Designing a minibinder against bacterial inosine-5'-monophosphate dehydrogenase

An exposed phenylalanine sits on a helix of this bacterial inosine-5'-monophosphate dehydrogenase, with an aspartate and an arginine nearby and a short strand alongside. All structures and binding effects described here are inferred by computation, and none has been observed experimentally.

Target sequence: MRVEDLMTQKVFTVEPSDMIDRVFFLLHYEKVRHLPVIEKGKVVGIVSDRDLYKALGPKSNSSSITAEGTTELHVLPKKVTHIMHRGVITVTTDTYASKAANLMAENKIGALPVVDAKNKLVGILSATDILKVFAKLEHANEKRVEKIANTHK

Starting binder: QEAEYEMEYDEENDYYELTFRKGGKTVYLPMGYPKSFSELWLKRNGSKISEEEFIEKFMKAFAETVLSLVQ

Predicted structure:
Amino acid sequence: MRVEDLMTQKVFTVEPSDMIDRVFFLLHYEKVRHLPVIEKGKVVGIVSDRDLYKALGPKSNSSSITAEGTTELHVLPKKVTHIMHRGVITVTTDTYASKAANLMAENKIGALPVVDAKNKLVGILSATDILKVFAKLEHANEKRVEKIANTHK
Amino acid sequence: QEAEYEMEYDEENDYYELTFRKGGKTVYLPMGYPKSFSELWLKRNGSKISEEEFIEKFMKAFAETVLSLVQ
Repeated sequence: MRVEDLMTQKVFTVEPSDMIDRVFFLLHYEKVRHLPVIEKGKVVGIVSDRDLYKALGPKSNSSSITAEGTTELHVLPKKVTHIMHRGVITVTTDTYASKAANLMAENKIGALPVVDAKNKLVGILSATDILKVFAKLEHANEKRVEKIANTHK
Repeated sequence: QEAEYEMEYDEENDYYELTFRKGGKTVYLPMGYPKSFSELWLKRNGSKISEEEFIEKFMKAFAETVLSLVQ
């Protein structure tokens, strides 16, 4: 199997200058967990739902309790460039799925942007996509082993 | 009441400042200029509700999610 056999071609993206409410919109309404960051047609970063929630939470912003006991959170104006991960690992459409899975495991990453030879985004591959295929292949192997065992009775 | 909100445009920084109050918590939340959401509105469901109604629903969803991060 190659990346193109498993990848999602409809990829939602953001730009470094976008405010992070646009990140929330895309993650929430399009039900994705990762957004490649595109600048001048090229992948320059990636942002996840975990990155967004960390940036919105009280540890990254001004939080206090008033004299009346109410909690206040002042969220700072943040852009994608302030929360994104740089140095994005990408793959191509003809990369083997096993290599993509190794890259995810070795680097502890949940998704890989899929690019063409000019570093233009053409898809995204998630760790969930890899796990679904592994589950199907391993289940089929378990049935084959059980069949062999039962024929020796 | 359960939830109260107000929104003001910050001309100096070119974004909206949302104040959202619910359940003894207040969040002050900067939001992108609504014009930048026109393409998202059209893609999502632009013909069924007004742009203003969509922005209101979005800001409430965003603010309530942020409030859920506060103990």

That phenylalanine is target Phe25. The 71-residue binder covers its surroundings with two helices and pairs its third strand with the target's strand. Each mutant is compared with the parent sequence, meaning the best design so far, initially the starting binder. Replacements always refer to the binder.

1. The loop replacement p.Gly32Arg leaves predicted binding about the same. Arginine keeps the backbone hydrogen bond to target Asp21 and reaches target Met19. There is evidently room for a side chain, but this one brings no clear benefit, so the parent sequence stays.

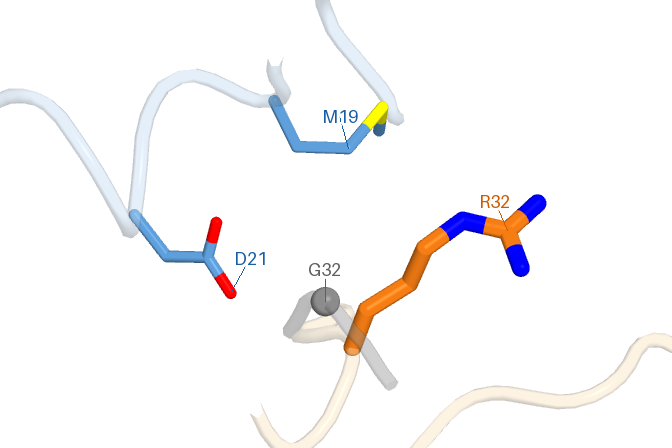
The p.Gly32Arg replacement near target Met19 and Asp21, with the old residue gray, the new one orange and target residues blue. These views use one predicted model apiece and draw its polar contacts as dashes; a bond that most other predictions lack is treated as absent in the text.

2. Together, p.Val27Ala, p.Lys43Tyr and p.Ala61Gly are predicted to impair binding severely. Alanine in the third strand only grazes target Leu73, where valine sat firmly. Tyrosine removes a positive charge near target Lys10 but finds no lasting partner. Glycine may loosen the second helix, where binder Phe58 loses target Asp21 and Phe24. The individual effects cannot be separated.

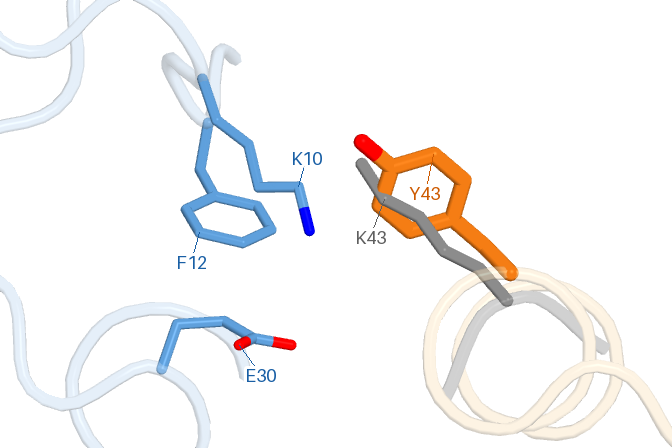
The p.Lys43Tyr replacement with target Lys10, Phe12 and Glu30.

3. Combining p.Tyr15Glu, p.Glu39Lys and p.Leu40Glu is predicted to impair binding. The second strand loses its aromatic contact with target Met19 and Pro77. In the first helix, the salt bridge to target Arg22 moves from position 39 to the new Glu40. Losing the tyrosine or placing lysine near that arginine could each be costly.

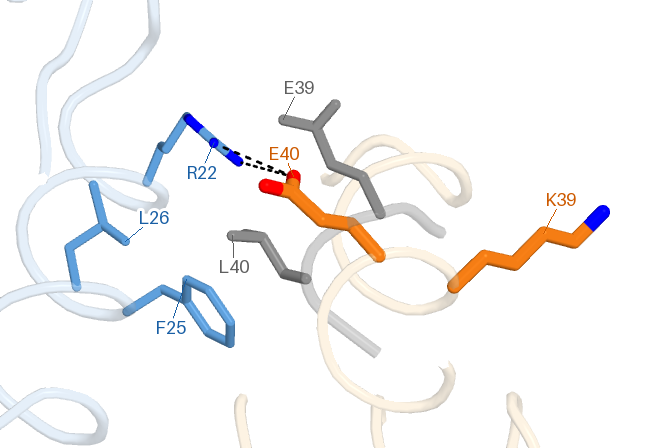
The p.Leu40Glu and p.Glu39Lys replacements with target Arg22, Phe25 and Leu26.

4. Predicted binding hardly changes with p.Phe54Leu. Leucine in the second helix still covers target Phe25 and also meets target Tyr29, suggesting that an aliphatic group can do the ring's job. The parent sequence is retained.

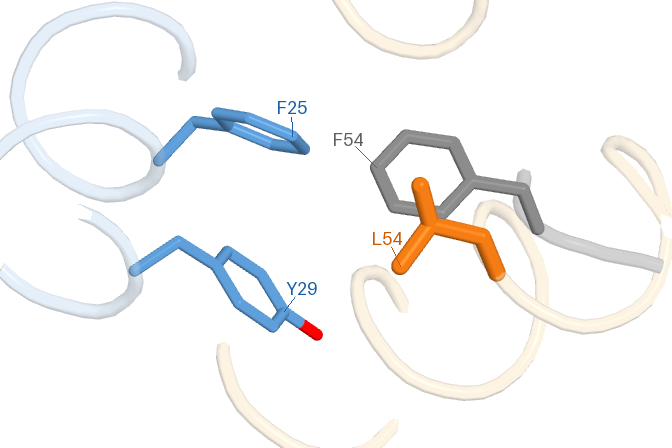
The p.Phe54Leu replacement with target Phe25 and Tyr29.

5. With p.Met31Phe, predicted binding is essentially unchanged. Methionine in the third strand only brushes target Met19 and Asp21, and phenylalanine only the latter. The extra bulk finds little to grip and is not kept.

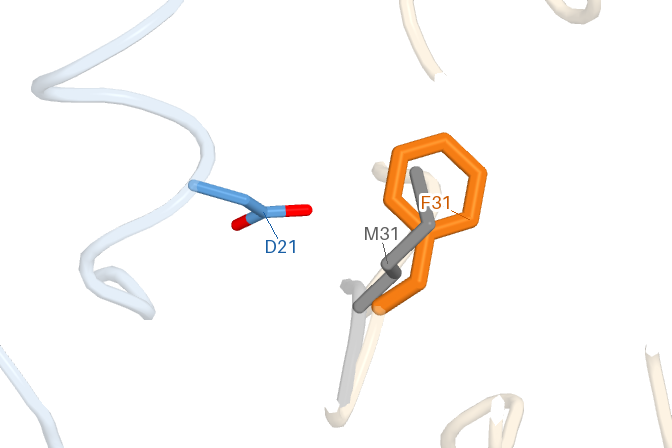
The p.Met31Phe replacement beside target Asp21.

6. The replacement p.Lys25Ile is predicted to be neutral. Isoleucine, which suits strands, rests against target Thr71 more fully than lysine did, while binder Val70 loses that same residue. The changes may cancel, and lysine stays.

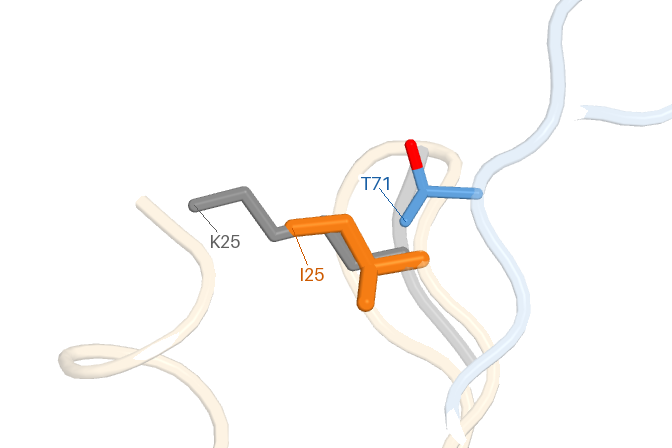
The p.Lys25Ile replacement beside target Thr71.

7. In the first helix, p.Phe37Ile has little effect on predicted binding. Phenylalanine lay against target Asp21, whereas isoleucine meets target Arg22 and Phe25. This looks like an even trade, and the parent sequence stands.

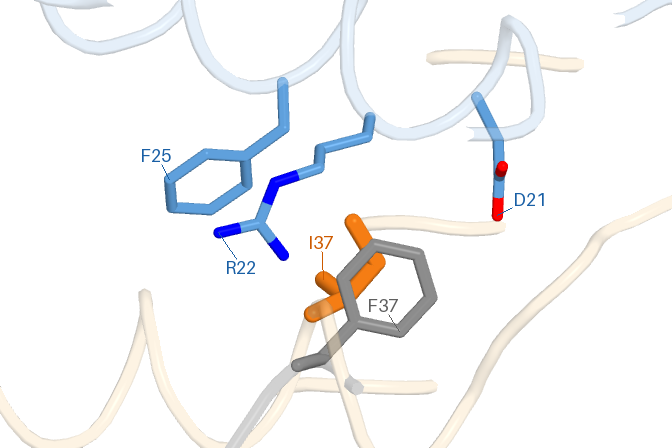
The p.Phe37Ile replacement with target Asp21, Arg22 and Phe25.

8. At the same position, p.Phe37Glu leaves predicted binding level. Glutamate forms a salt bridge with target Arg22 and touches target Phe25, but binder Leu40 loses that ring and binder Arg44 loses target Tyr29. An added charge pair need not give a net gain, and this one is not adopted.

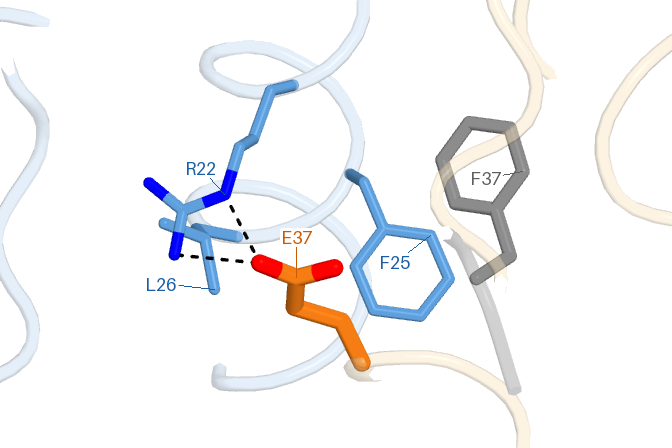
The p.Phe37Glu replacement with target Arg22, Phe25 and Leu26, the old binder overlaid on the new pose.

9. The mutant carrying p.Val27Pro, p.Leu40Tyr and p.Lys43Tyr is predicted to impair binding sharply. The binder cannot be placed reliably, so its new contacts are unknown. Proline may distort the pairing strand where valine met target Leu73, although the bulky tyrosines in the first helix could also contribute.

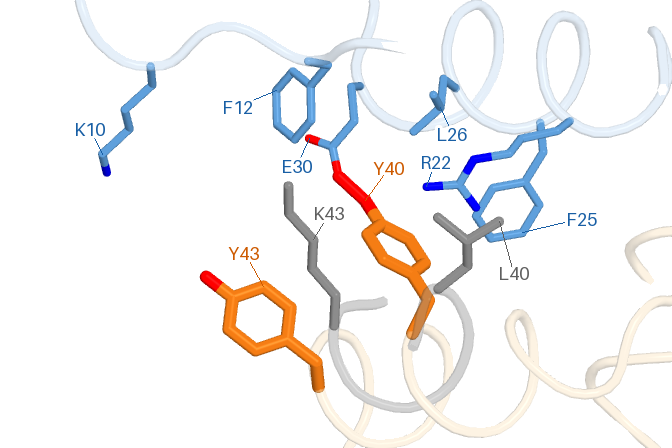
The p.Leu40Tyr and p.Lys43Tyr replacements with target Lys10, Phe12, Arg22, Phe25, Leu26 and Glu30.

10. On its own, p.Leu40Glu is predicted to improve binding. Leucine lay against target Arg22 and Phe25; glutamate only skims the arginine, while binder Phe37 takes up both contacts. Binder Tyr28 also gains a hydrogen bond to target Glu72. Negative charge near the arginine plausibly helps, though this model shows no salt bridge from Glu40. The result points to the other replacements as the trouble in mutant 3. This becomes the parent sequence.

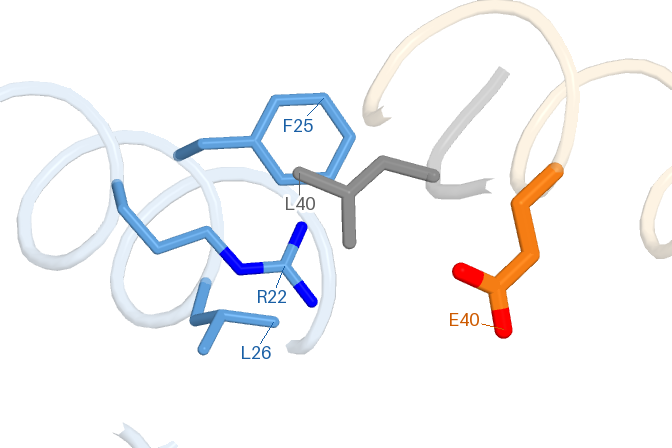
The p.Leu40Glu replacement with target Arg22, Phe25 and Leu26.

11. No appreciable change in binding is predicted for p.Gly24Arg. This loop position keeps its backbone bond to target Thr71, and arginine adds a hydrogen bond to the backbone of target Glu68. Binder Tyr28 loses its bond to target Glu72, perhaps offsetting that gain. Glycine stays.

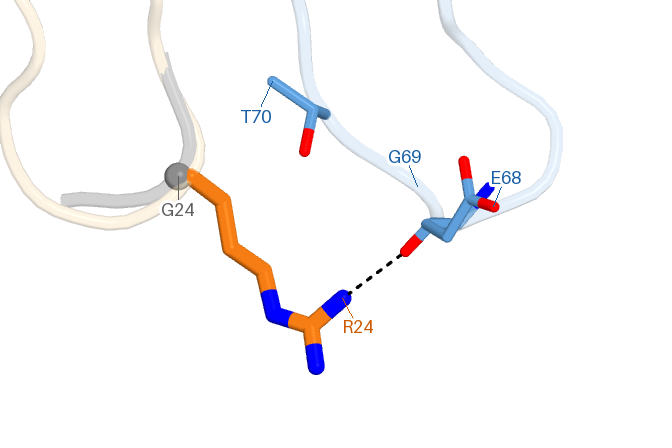
The p.Gly24Arg replacement with target Glu68, Gly69 and Thr70.

12. Jointly, p.Gly32Ser, p.Trp41Tyr and p.Phe58Met are predicted to improve binding. Serine keeps the backbone bond to target Asp21 and adds another through its hydroxyl, a good partner for a carboxylate. In the first helix, tryptophan touched target Phe25 and Tyr29, while tyrosine touches Tyr29 and Glu30. Methionine keeps target Phe25 and Tyr29 but releases Asp21 and Phe24. Binder Met31 now reaches target Phe25, and binder Phe37 shifts toward target Leu26 and Tyr29. No single replacement can be credited, and all three enter the parent sequence.

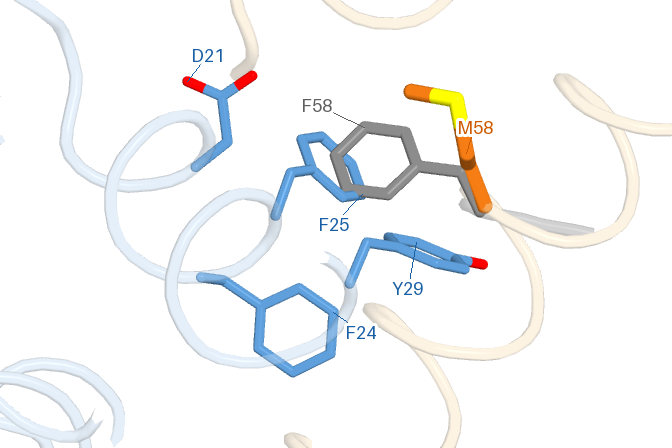
The p.Phe58Met replacement with target Asp21, Phe24, Phe25 and Tyr29.

13. The combination of p.Tyr33Phe, p.Ser36Thr and p.Val70Ala is predicted to impair binding. Positions 33 and 36 have no persistent target partner before or after. Near the C-terminus, alanine makes only glancing contact with target Pro58 and Leu73, where valine held Leu73. The salt bridge that binder Glu40 makes to target Arg22 in the current parent sequence also disappears. Both lost packing and indirect shifts could matter.

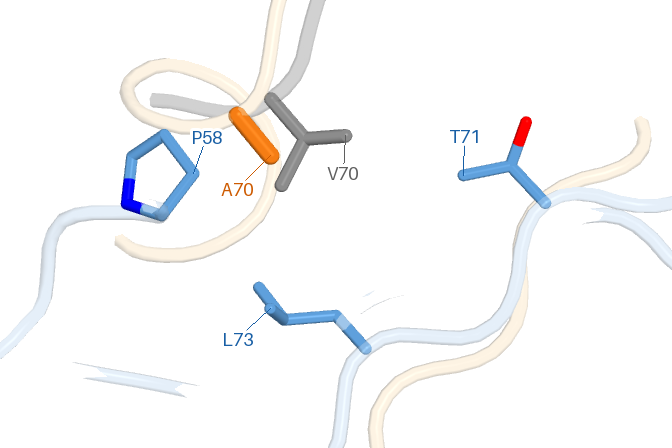
The p.Val70Ala replacement with target Pro58, Thr71 and Leu73.

14. Introducing p.Ser32Thr, p.Phe54Met and p.Phe62Ile is predicted to impair binding greatly, and no dependable complex emerges. In the parent sequence, Ser32 bonds to target Asp21, Phe54 meets target Tyr29, and Phe62 spans target Asp21, Phe24, Phe25 and Leu56. Removing that well-surrounded ring from the second helix is a plausible cause, but is not isolated here.

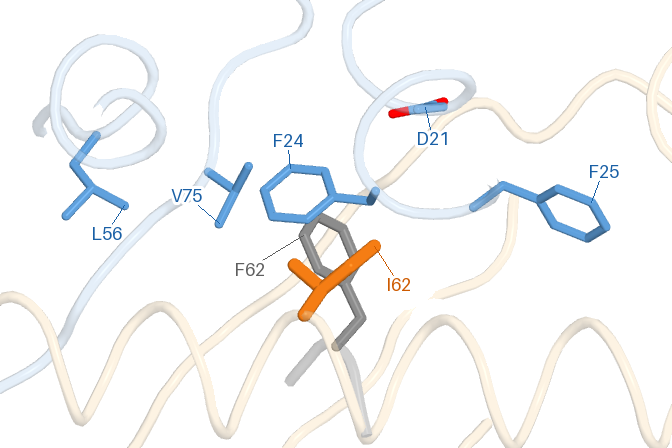
The p.Phe62Ile replacement with target Asp21, Phe24, Phe25, Leu56 and Val75.

15. By itself, p.Phe62Leu is predicted to impair binding. Leucine keeps target Phe24 and Phe25 but loses Asp21 and Leu56. Unlike position 54, this spot seems to need the ring's breadth as well as its hydrophobicity, which also fits mutant 14.

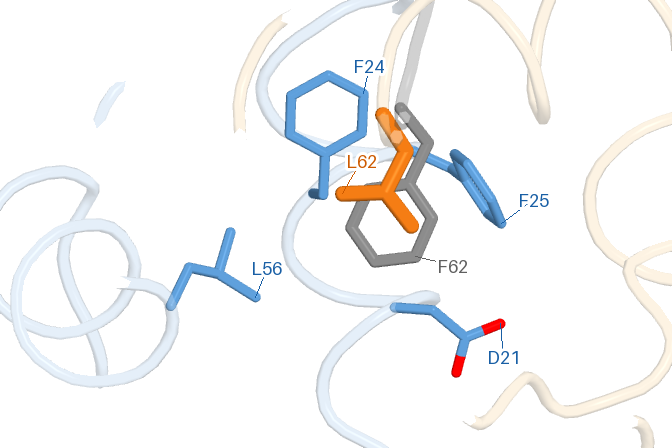
The p.Phe62Leu replacement with target Asp21, Phe24, Phe25 and Leu56.

16. Together, p.Tyr28Val, p.Ser32Lys and p.Phe62Val are predicted to impair binding drastically, leaving the binder's position unresolved. They remove the ring lying over target Glu72 and His74, the hydroxyl bonded to target Asp21, and the ring beside target Phe24. Several supports go at once, so their shares are unknown.

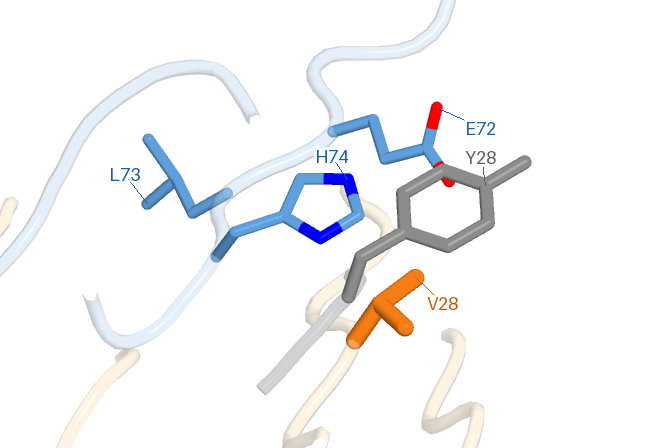
The p.Tyr28Val replacement with target Glu72, Leu73 and His74.

17. The single replacement p.Tyr28Gly is predicted to impair binding heavily, again with no trustworthy placement. Tyrosine covers target Glu72 and His74 while its backbone pairs with target Leu73 and Val75. Glycine could in principle make those backbone bonds, so the likely causes are lost side-chain packing and a floppier strand.

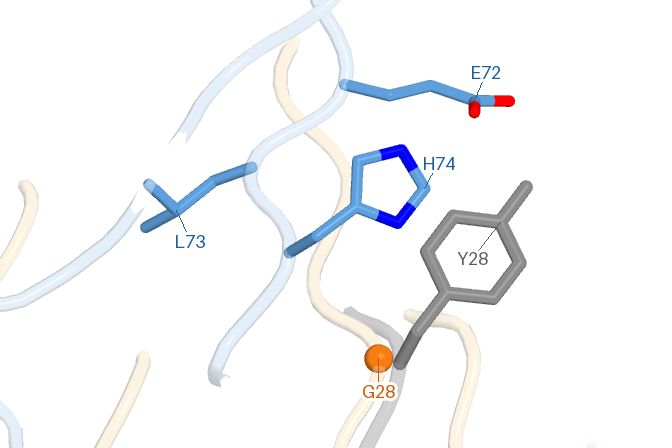
The p.Tyr28Gly replacement with target Glu72, Leu73 and His74.

The best design overall is mutant 12, carrying p.Gly32Ser, p.Leu40Glu, p.Trp41Tyr and p.Phe58Met. It is predicted to improve binding greatly over the starting binder, and its interface is modelled with confidence.

Final binder: QEAEYEMEYDEENDYYELTFRKGGKTVYLPMSYPKSFSEEYLKRNGSKISEEEFIEKMMKAFAETVLSLVQ

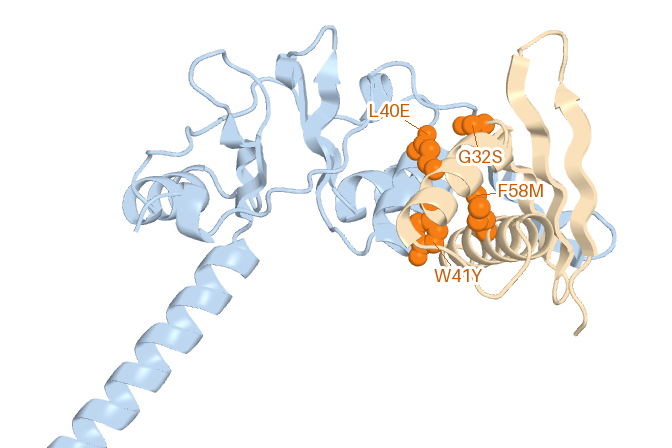
The whole final complex, with the target pale blue, the binder pale orange and side chains that differ from the start as orange spheres.

For this target, the predictions favor a binder strand paired with target Thr71, Leu73 and Val75, with tyrosine at binder position 28. They also favor phenylalanine at binder position 62, against target Phe24, Phe25 and Leu56. These two rings have the clearest support from single replacements, along with glutamate at binder position 40 near target Arg22.

Binder Ser32 beside target Asp21, and binder Tyr41 and Met58 around target Tyr29, are favored as a set. Binder positions 24, 25, 31, 37 and 54 tolerate the single replacements tried, without predicted gain. Avoid shrinking either key ring. On the weaker evidence of combined replacements, also avoid glycine in the second helix, proline in the pairing strand, lysine at binder position 39, and loss of binder Tyr15, Val27 or Val70.